Biochemist: What is the target, and where does the binder sit?

Structural biologist: It is an anti-sigma B factor from Haematobacter, possibly one domain of it. A helical minibinder of 93 residues lies across its strands and adjoining loops. The structures here are modelled, so every effect on binding is a prediction rather than a measurement.

Biochemist: The target sequence is: MGRVDRNNMAGEQAQMRLLIPADPMAVRGALTRIIGVLRLRGTSDEGLVRAEIALAEILNNIVEHGYAGDEGPIAIRMRCGADRASFVVSDRGGVMPGGKLPEGTLPESGPPPEGGYGWFLVRAMAEHLDYRRSARTNLTRFEVVLEE

The starting binder is: DEDDEDFREMMREAAEFALDAAERYGADSPEVREIVRDVIEDYENGPSRRRIRKLIRKIEREAERLERRGPSGRGAAFAAAALLIFLDLLLMD

A model of the two together, with the target as the first chain:
């Protein structure tokens, strides 16, 4: 179950935590809740799009590749300021291939890279993207600009 | 001192999170309650990294045992895995 900071609707320091299974329906539910909170805080349409795209690509990657059919837990933490939201997404799925986030560069021609355009979109929408693996937990951090 | 209070609060939140997950996913069992109790009771004054690693290994063994039970253990294994996320994060700084 997720917990929302009591001041997330009016405060400059709102916080939200969710725990979901690695399941596409659960991912959509989490996105709906998170985007709903950001909308109620007055986030611009561009900010909402940035947040939704970055989160969706990261969460879907965990479901499809990290857990690959298992419904393990994904923990999501959001902290909202006036201009930016920061996210920490944690899971116990498989390690990112190569131990690093893909660069996300698109080929000039030919089919999309394995995994589609996802990491290109994450890097276009988010800032300060960072990935770590400790023991058997993955931690993915990023920030999204919420400007009007 | 403020960091120690935040750490204890985070551990309580992690335990409550695991209990809530256990209820939501049909895993209210003595094994899950024991895991949660271990987390709460073993961190009286802030854990050392050595104690966190020891707890992680204990919880991982219990999660594997719960998974081997088949469907009846699945929810409890999920709750244990959720708790492991938070414990691993404590080691990352």
């Amino acid at each position: 179950m997720g917990r929302v900071d009591r001041n997330n609707m009016a405060g400059e320091q709102a916080q939200m935590r969710l725990l979901i299974p690695a399941d596409p329906m659960a991912v959509r539910g989490a996105l709906t809740r998170i985007i709903g909170v950001l909308r109620l805080r007055g986030t611009s349409d561009e900010g909402l799009v940035r947040a939704e795209i970055a989160l969706a690509e990261i969460l879907n990657n965990i479901v499809e590749h990290g857990y690959a059919g298992d419904e393990g837990p994904i923990a999501i933490r959001m902290r909202c300021g006036a201009d930016r939201a920061s996210f920490v997404v944690s899971d116990r799925g498989g390690v990112m291939p190569g131990g690093k986030l893909p660069e996300g560069t698109l080929p000039e021609s030919g089919p999309p890279p394995e995994g589609g355009y996802g990491w290109f979109l994450v890097r276009a929408m988010a800032e300060h993207l960072d990935y770590r693996r400790s023991a058997r937990t993955n931690l993915t951090r990023f920030e999204v600009v919420l400007e009007e | 001192d403020e960091d120690d209070e935040d750490f204890r609060e985070m551990m309580r939140e992690a335990a409550e999170f695991a209990l809530d997950a256990a209820e939501r996913y049909g895993a209210d069992s003595p094994e899950v309650r024991e895991i949660v109790r271990d987390v709460i009771e073993d961190y009286e004054n802030g854990p050392s990294r050595r104690r966190i690693r020891k707890l992680i290994r204990k919880i991982e063994r219990e999660a594997e045992r719960l998974e081997r039970r088949g469907p009846s253990g699945r929810g409890a294994a999920f709750a244990a895995a959720a708790l492991l996320i938070f414990l691993d994060l404590l080691l990352m700084d």

In the first round, binder Phe78 in helix 4 rests against target Pro21, Gly72 and Pro73. What's the binding outcome of Phe78Val?

Structural biologist: A predicted reduction. No reliable pose emerges; valine is probably too short to cover those prolines.

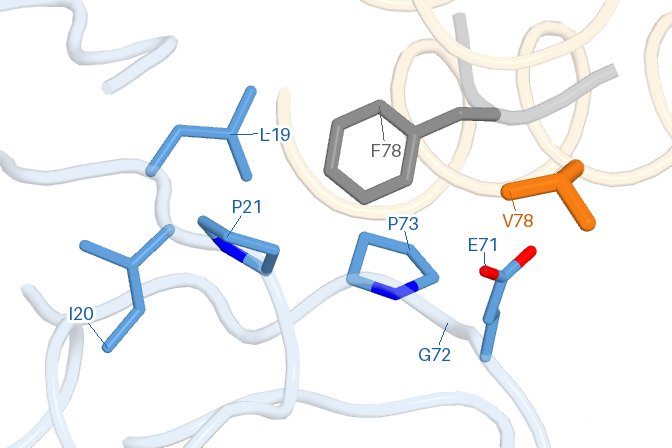
Phe78Val near target Pro21, Gly72 and Pro73, with the old side chain gray, the new one orange and target residues blue. The close-ups each come from a single predicted structure, whose polar contacts are dashed; the description keeps to bonds found in a majority of the models.

Biochemist: Binder Met92 in helix 4 touches target Arg133, Ser134 and Leu139. Is binding lost with Met92Gln?

Structural biologist: No, it's predicted to be preserved. The binder shifts, and glutamine hydrogen-bonds with target Arg77 and Arg141, perhaps offsetting the lost packing. The starting design remains the current lead.

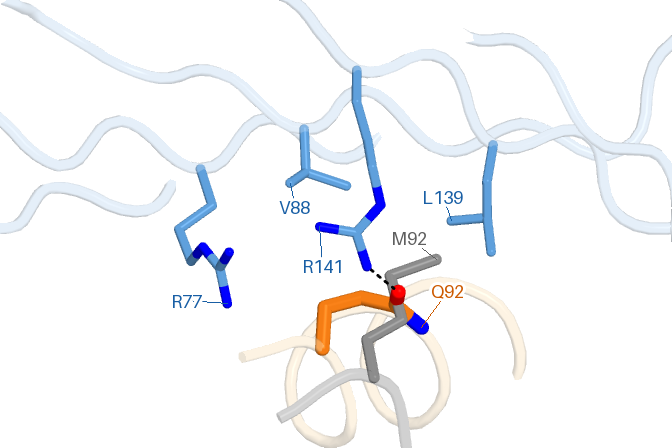
Met92Gln near target Arg77, Leu139 and Arg141, with the old binder overlaid on the new pose.

Biochemist: Back at the ring covering the target's prolines, does the binder bind better with Phe78Ala?

Structural biologist: No, worse in the prediction, and without a dependable pose. Both smaller replacements suggest this patch needs a broad side chain, so phenylalanine stays.

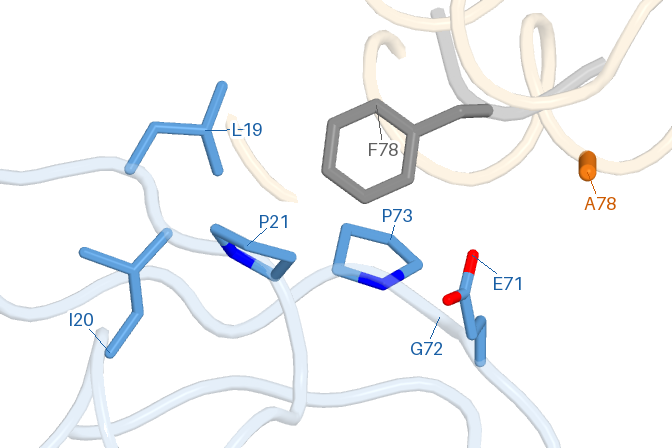
Phe78Ala near target Pro21, Gly72 and Pro73.

Biochemist: Binder Ala81 in helix 4 touches target Pro73. Does Ala81Gln weaken binding?

Structural biologist: No, it strengthens predicted binding. Glutamine keeps that contact and reaches far enough to hydrogen-bond with target Arg92, which likely explains the gain. It joins the current lead.

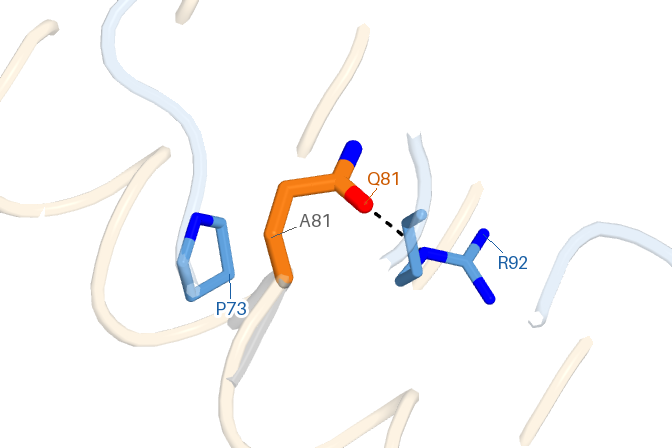
Ala81Gln with target Pro73 and Arg92.

Biochemist: Binder Ala22 in helix 1 has no consistent target contact. Should Ala22Ser be considered a gain-of-binding variant?

Structural biologist: No, the computed effect is neutral. Serine finds no steady partner either, which may be why, although binder Met92 loses contact with target Arg132. Alanine stays.

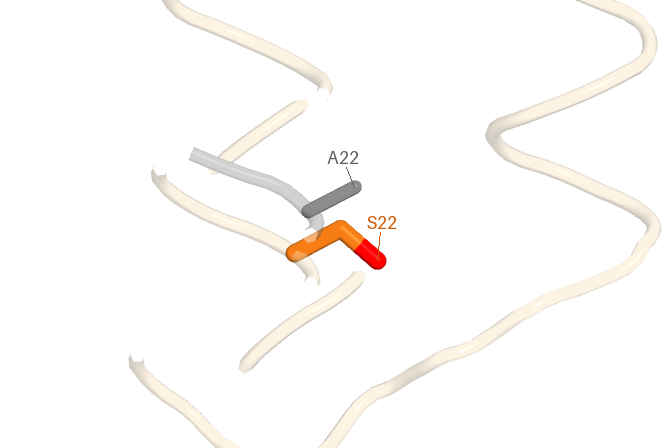
Ala22Ser, with no target residue close enough to draw.

Biochemist: Binder Glu60 in helix 3 forms a salt bridge with target Arg92, while binder Gln81 contacts that arginine and target Pro73. Would swapping in Glu60Phe and Gln81Val be an upgrade?

Structural biologist: No, a large predicted downgrade, with no trustworthy pose, and neither is kept. Removing two polar partners of the arginine is a plausible cause, but their effects can't be separated.

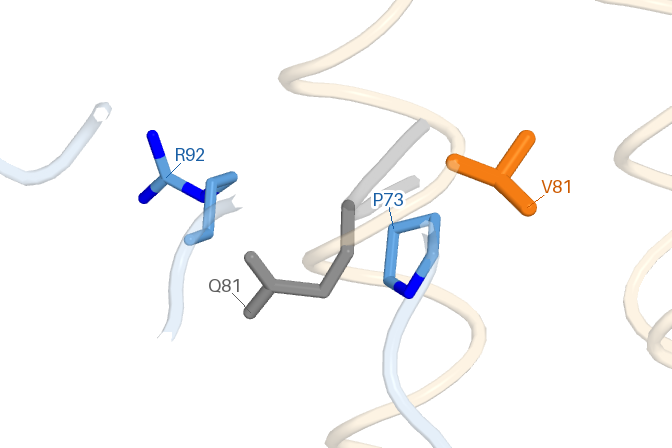
Gln81Val near target Pro73 and Arg92, with the variant overlaid on the earlier pose.

Biochemist: Binder Arg24 in helix 1 touches target Met1, and binder Asp42 in helix 2 has no steady contact. What's the outcome of Arg24Trp with Asp42Glu?

Structural biologist: A predicted improvement, and both enter the current lead. The tryptophan only grazes target Arg3 and the glutamate makes no lasting contact, so the contacts don't explain the gain, and neither mutation can be credited alone.

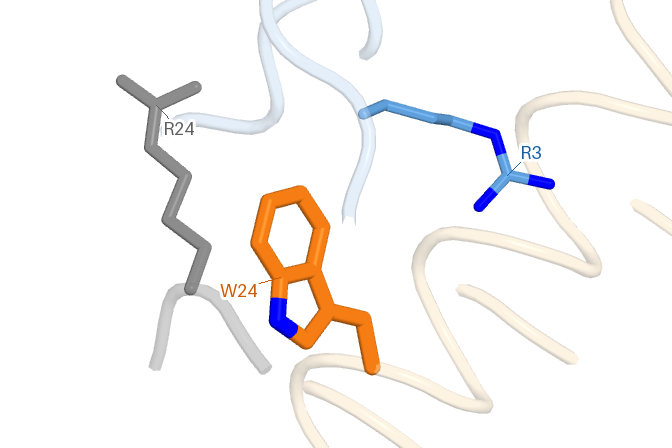
Arg24Trp near target Arg3, with the old binder overlaid on the new pose.

Biochemist: In helix 1, binder Phe17 lies against target Arg17, Leu18 and Ala75, and binder Tyr25 against target Leu19. Is binding lost with Phe17Tyr and Tyr25Glu?

Structural biologist: No, modelled binding holds about level. The new tyrosine just brushes target Leu19 and the glutamate has no stable contact, so the earlier packing may be dispensable. The pair isn't carried forward.

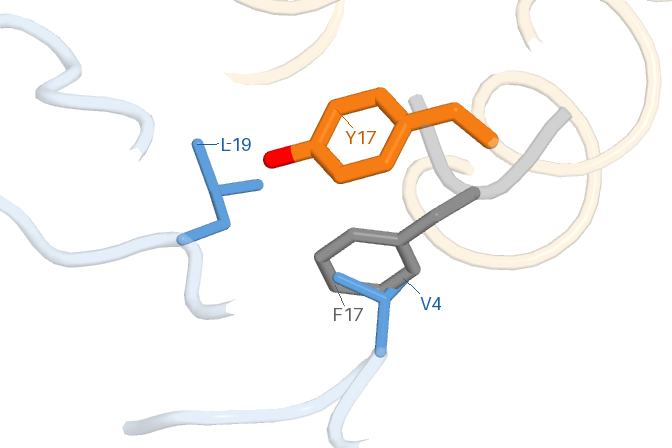
Phe17Tyr near target Val4 and Leu19, with the old binder overlaid on the new pose.

Biochemist: Binder Ile85 in helix 4 sits against target Pro73 and Arg92. Is binding better with Ile85Arg?

Structural biologist: No, it's predicted to be far worse, and the binder can't be placed reliably. A long, positive side chain probably fits poorly beside the target's arginine. Isoleucine stays.

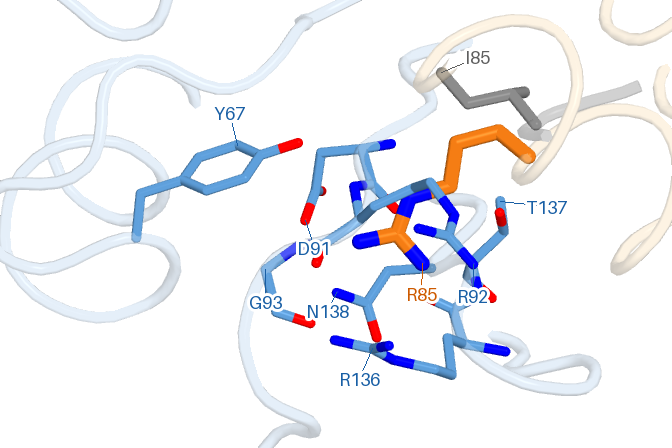
Ile85Arg near target Asp91, Arg92 and Thr137, with the variant overlaid on the earlier pose.

Biochemist: That isoleucine changes again, along with binder Phe7 in helix 1, which touches target Arg132, Leu139 and Arg141. Do Phe7Met and Ile85Val weaken binding?

Structural biologist: Yes, they're predicted to, so both are dropped. The pose moves, methionine has no steady contact, and valine sits among target Pro73, Ala75 and Ser90 through Arg92. Binder Phe78 also loses target Leu19 and Ile20. Lost aromatic packing may matter, though either mutation could be responsible.

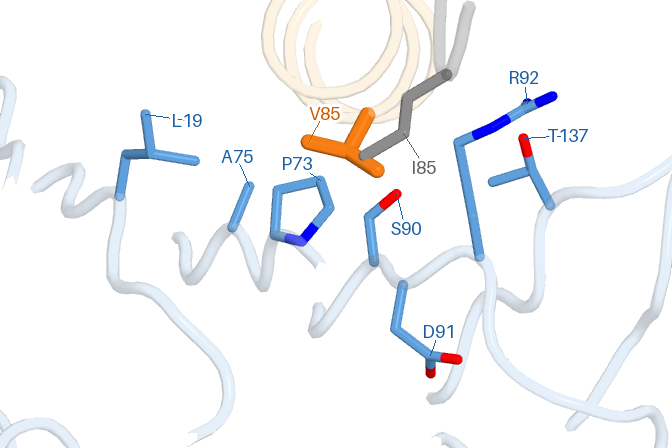
Ile85Val with target Pro73, Ala75, Ser90 and Arg92.

Biochemist: Binder Met92 now contacts target Arg132, Ser134 and Leu139. Should Met92Gln count as a gain of binding in this background?

Structural biologist: No, predicted binding falls sharply, so methionine stays. Glutamine hydrogen-bonds with target Arg132 and Ser134 but gives up the nonpolar Leu139 contact. The same mutation is neutral in the starting design, where a shift in pose may compensate.

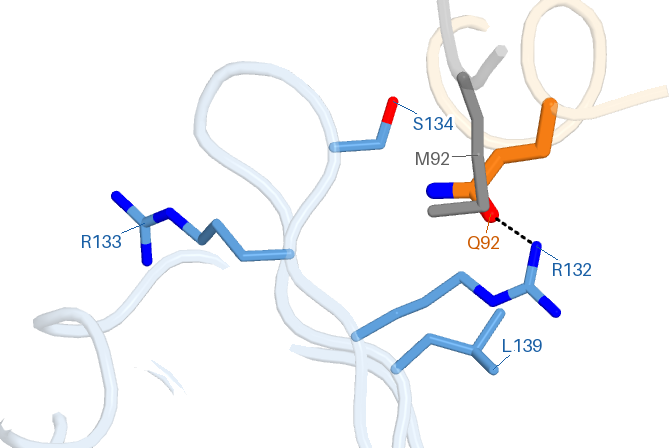
Met92Gln with target Arg132, Ser134 and Leu139.

Biochemist: Binder Asp88 in helix 4 forms a salt bridge with target Arg92 and hydrogen bonds with target Ser134, Arg136 and Thr137. Suppose someone swaps in Asp88Gly. Is that an upgrade?

Structural biologist: Yes, a large predicted upgrade, giving a new current lead. Glycine hardly reaches target Thr137, but in helix 1, binder Glu9 gains a salt bridge with target Arg79, and binder Met10 meets target Met78 and Ser86. Removing the aspartate may spare the cost of burying a charge and let helix 1 settle against the strands.

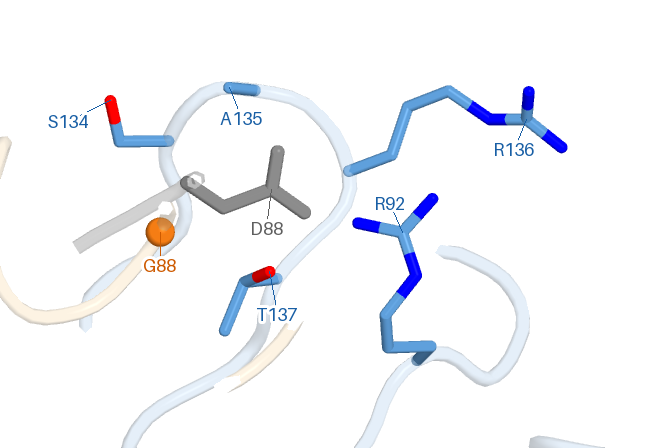
Asp88Gly with target Arg92 and Ser134 through Thr137.

Biochemist: Binder Met92 now nestles against target Arg132, Arg133, Ser134, Thr137 and Leu139. What's the binding outcome of Met92Glu?

Structural biologist: A large predicted reduction, so it isn't kept. Glutamate pairs with target Arg132 and Arg141, but the binder shifts and helix 1 loses contacts. Those salt bridges apparently can't replace methionine's packing.

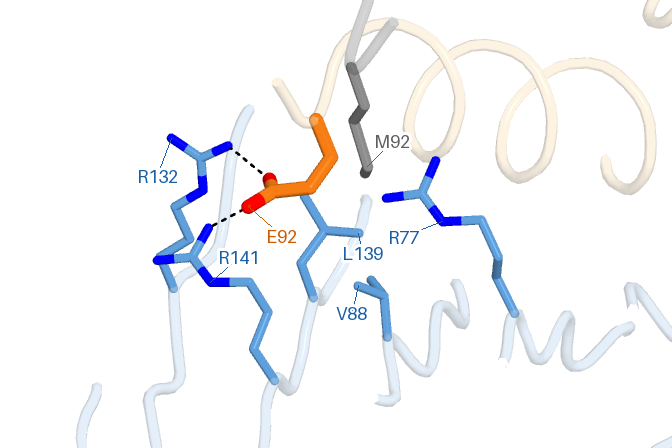
Met92Glu near target Arg132, Leu139 and Arg141, with the old binder overlaid on the new pose.

Biochemist: Binder Glu9 has that salt bridge with target Arg79. Is binding lost with Glu9Phe?

Structural biologist: Yes, computed binding declines steeply. Phenylalanine finds no steady partner, and binder Met10 loses target Arg77 and Met78. The charge pair likely helps hold helix 1 in place, and glutamate stays.

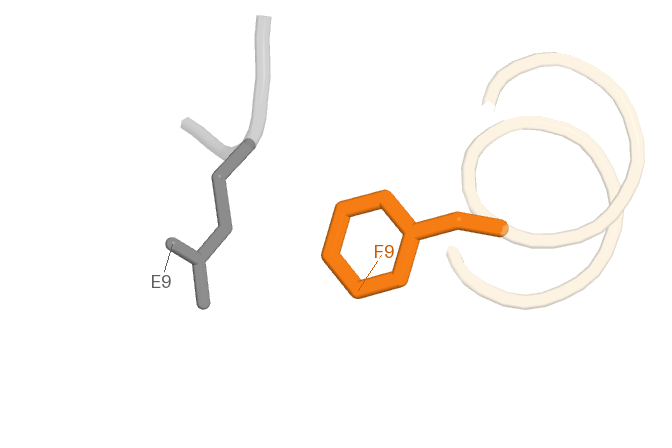
Glu9Phe, with the old binder overlaid on the new pose and no target residue close enough to draw.

Biochemist: Binder Leu84 in helix 4 leans on target Arg92. Does the binder do better with Leu84Gln?

Structural biologist: No, much worse in the prediction. Glutamine adds a hydrogen bond to that arginine, but the pose changes and binder Glu9 loses its salt bridge. Leucine stays, probably because its nonpolar packing supports the better alignment.

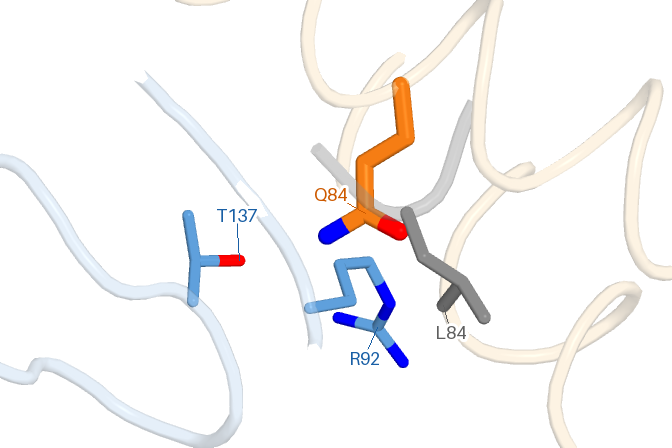
Leu84Gln with target Arg92 and Thr137.

Biochemist: Binder Ala18 in helix 1 only skims target Leu19. Does Ala18Phe weaken binding?

Structural biologist: Yes, the predicted loss is large, so alanine stays. The ring makes no consistent target contact, while binder Phe7, Glu9 and Met10 lose contacts. Its bulk may disturb how helix 1 sits.

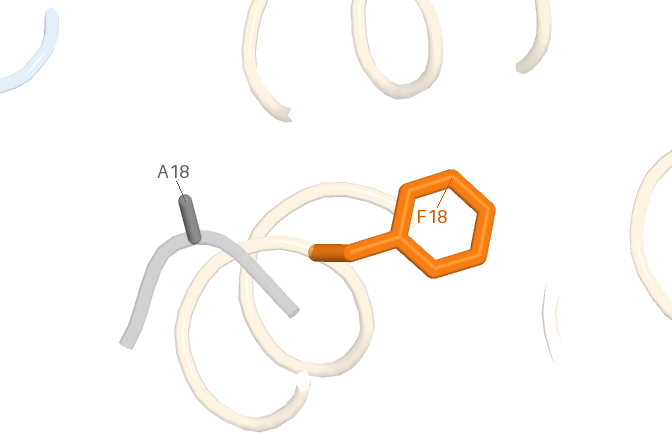
Ala18Phe, with the old binder overlaid on the new pose and no target residue close enough to draw.

Biochemist: Binder Ile56 in helix 3 lightly touches target Ala135. Is Ile56Tyr a gain-of-binding variant?

Structural biologist: No, it's expected to bind far more weakly, and it isn't kept. Tyrosine hydrogen-bonds with target Arg92 and the backbone of target Ala135, yet binder Phe7, Glu9 and Met10 again lose contacts. The local gain seems to come at helix 1's expense.

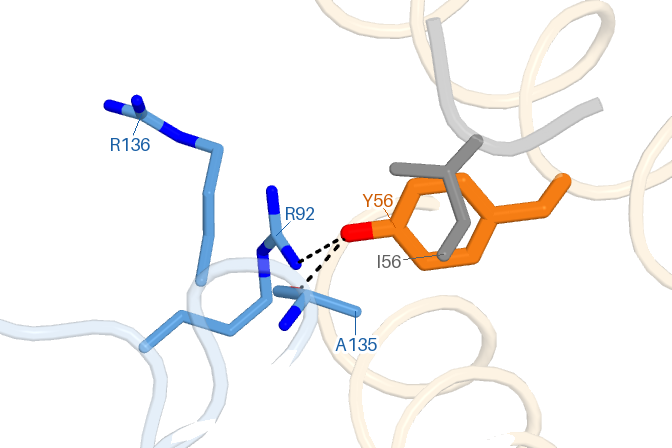
Ile56Tyr with target Arg92, Ala135 and Arg136.

Biochemist: Which design ranks best overall?

Structural biologist: The one carrying Arg24Trp, Asp42Glu, Ala81Gln and Asp88Gly, which is predicted to bind far better than the start and has a confidently modelled interface. Its sequence is: DEDDEDFREMMREAAEFALDAAEWYGADSPEVREIVRDVIEEYENGPSRRRIRKLIRKIEREAERLERRGPSGRGAAFAAQALLIFLGLLLMD

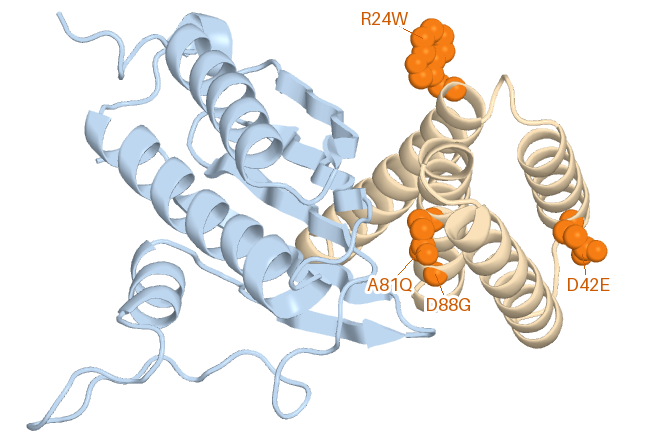
The whole final complex, with the target pale blue, the binder pale orange and side chains that differ from the start as orange spheres.

Biochemist: So what does this target want from a binder?

Structural biologist: The predictions favor a largely nonpolar face on helix 4: a broad ring at binder Phe78 over target Pro21 and Pro73, aliphatic binder Leu84 and Ile85 against target Arg92, and binder Met92 reaching target Leu139. Binder Gln81 and Glu60 supply polar partners for target Arg92, while glycine is favored over aspartate at binder position 88. On helix 1, they favor acidic binder Glu9 opposite target Arg79, with binder Phe7 and Met10 lying on the strands.

They disfavor small side chains at binder position 78, arginine at 85, aromatic rings at 9, 18 and 56 and, in the improved designs, polar replacements at 84 and 92. Above all, they favor keeping helices 1 and 4 seated together over adding a hydrogen bond or salt bridge that costs contacts elsewhere.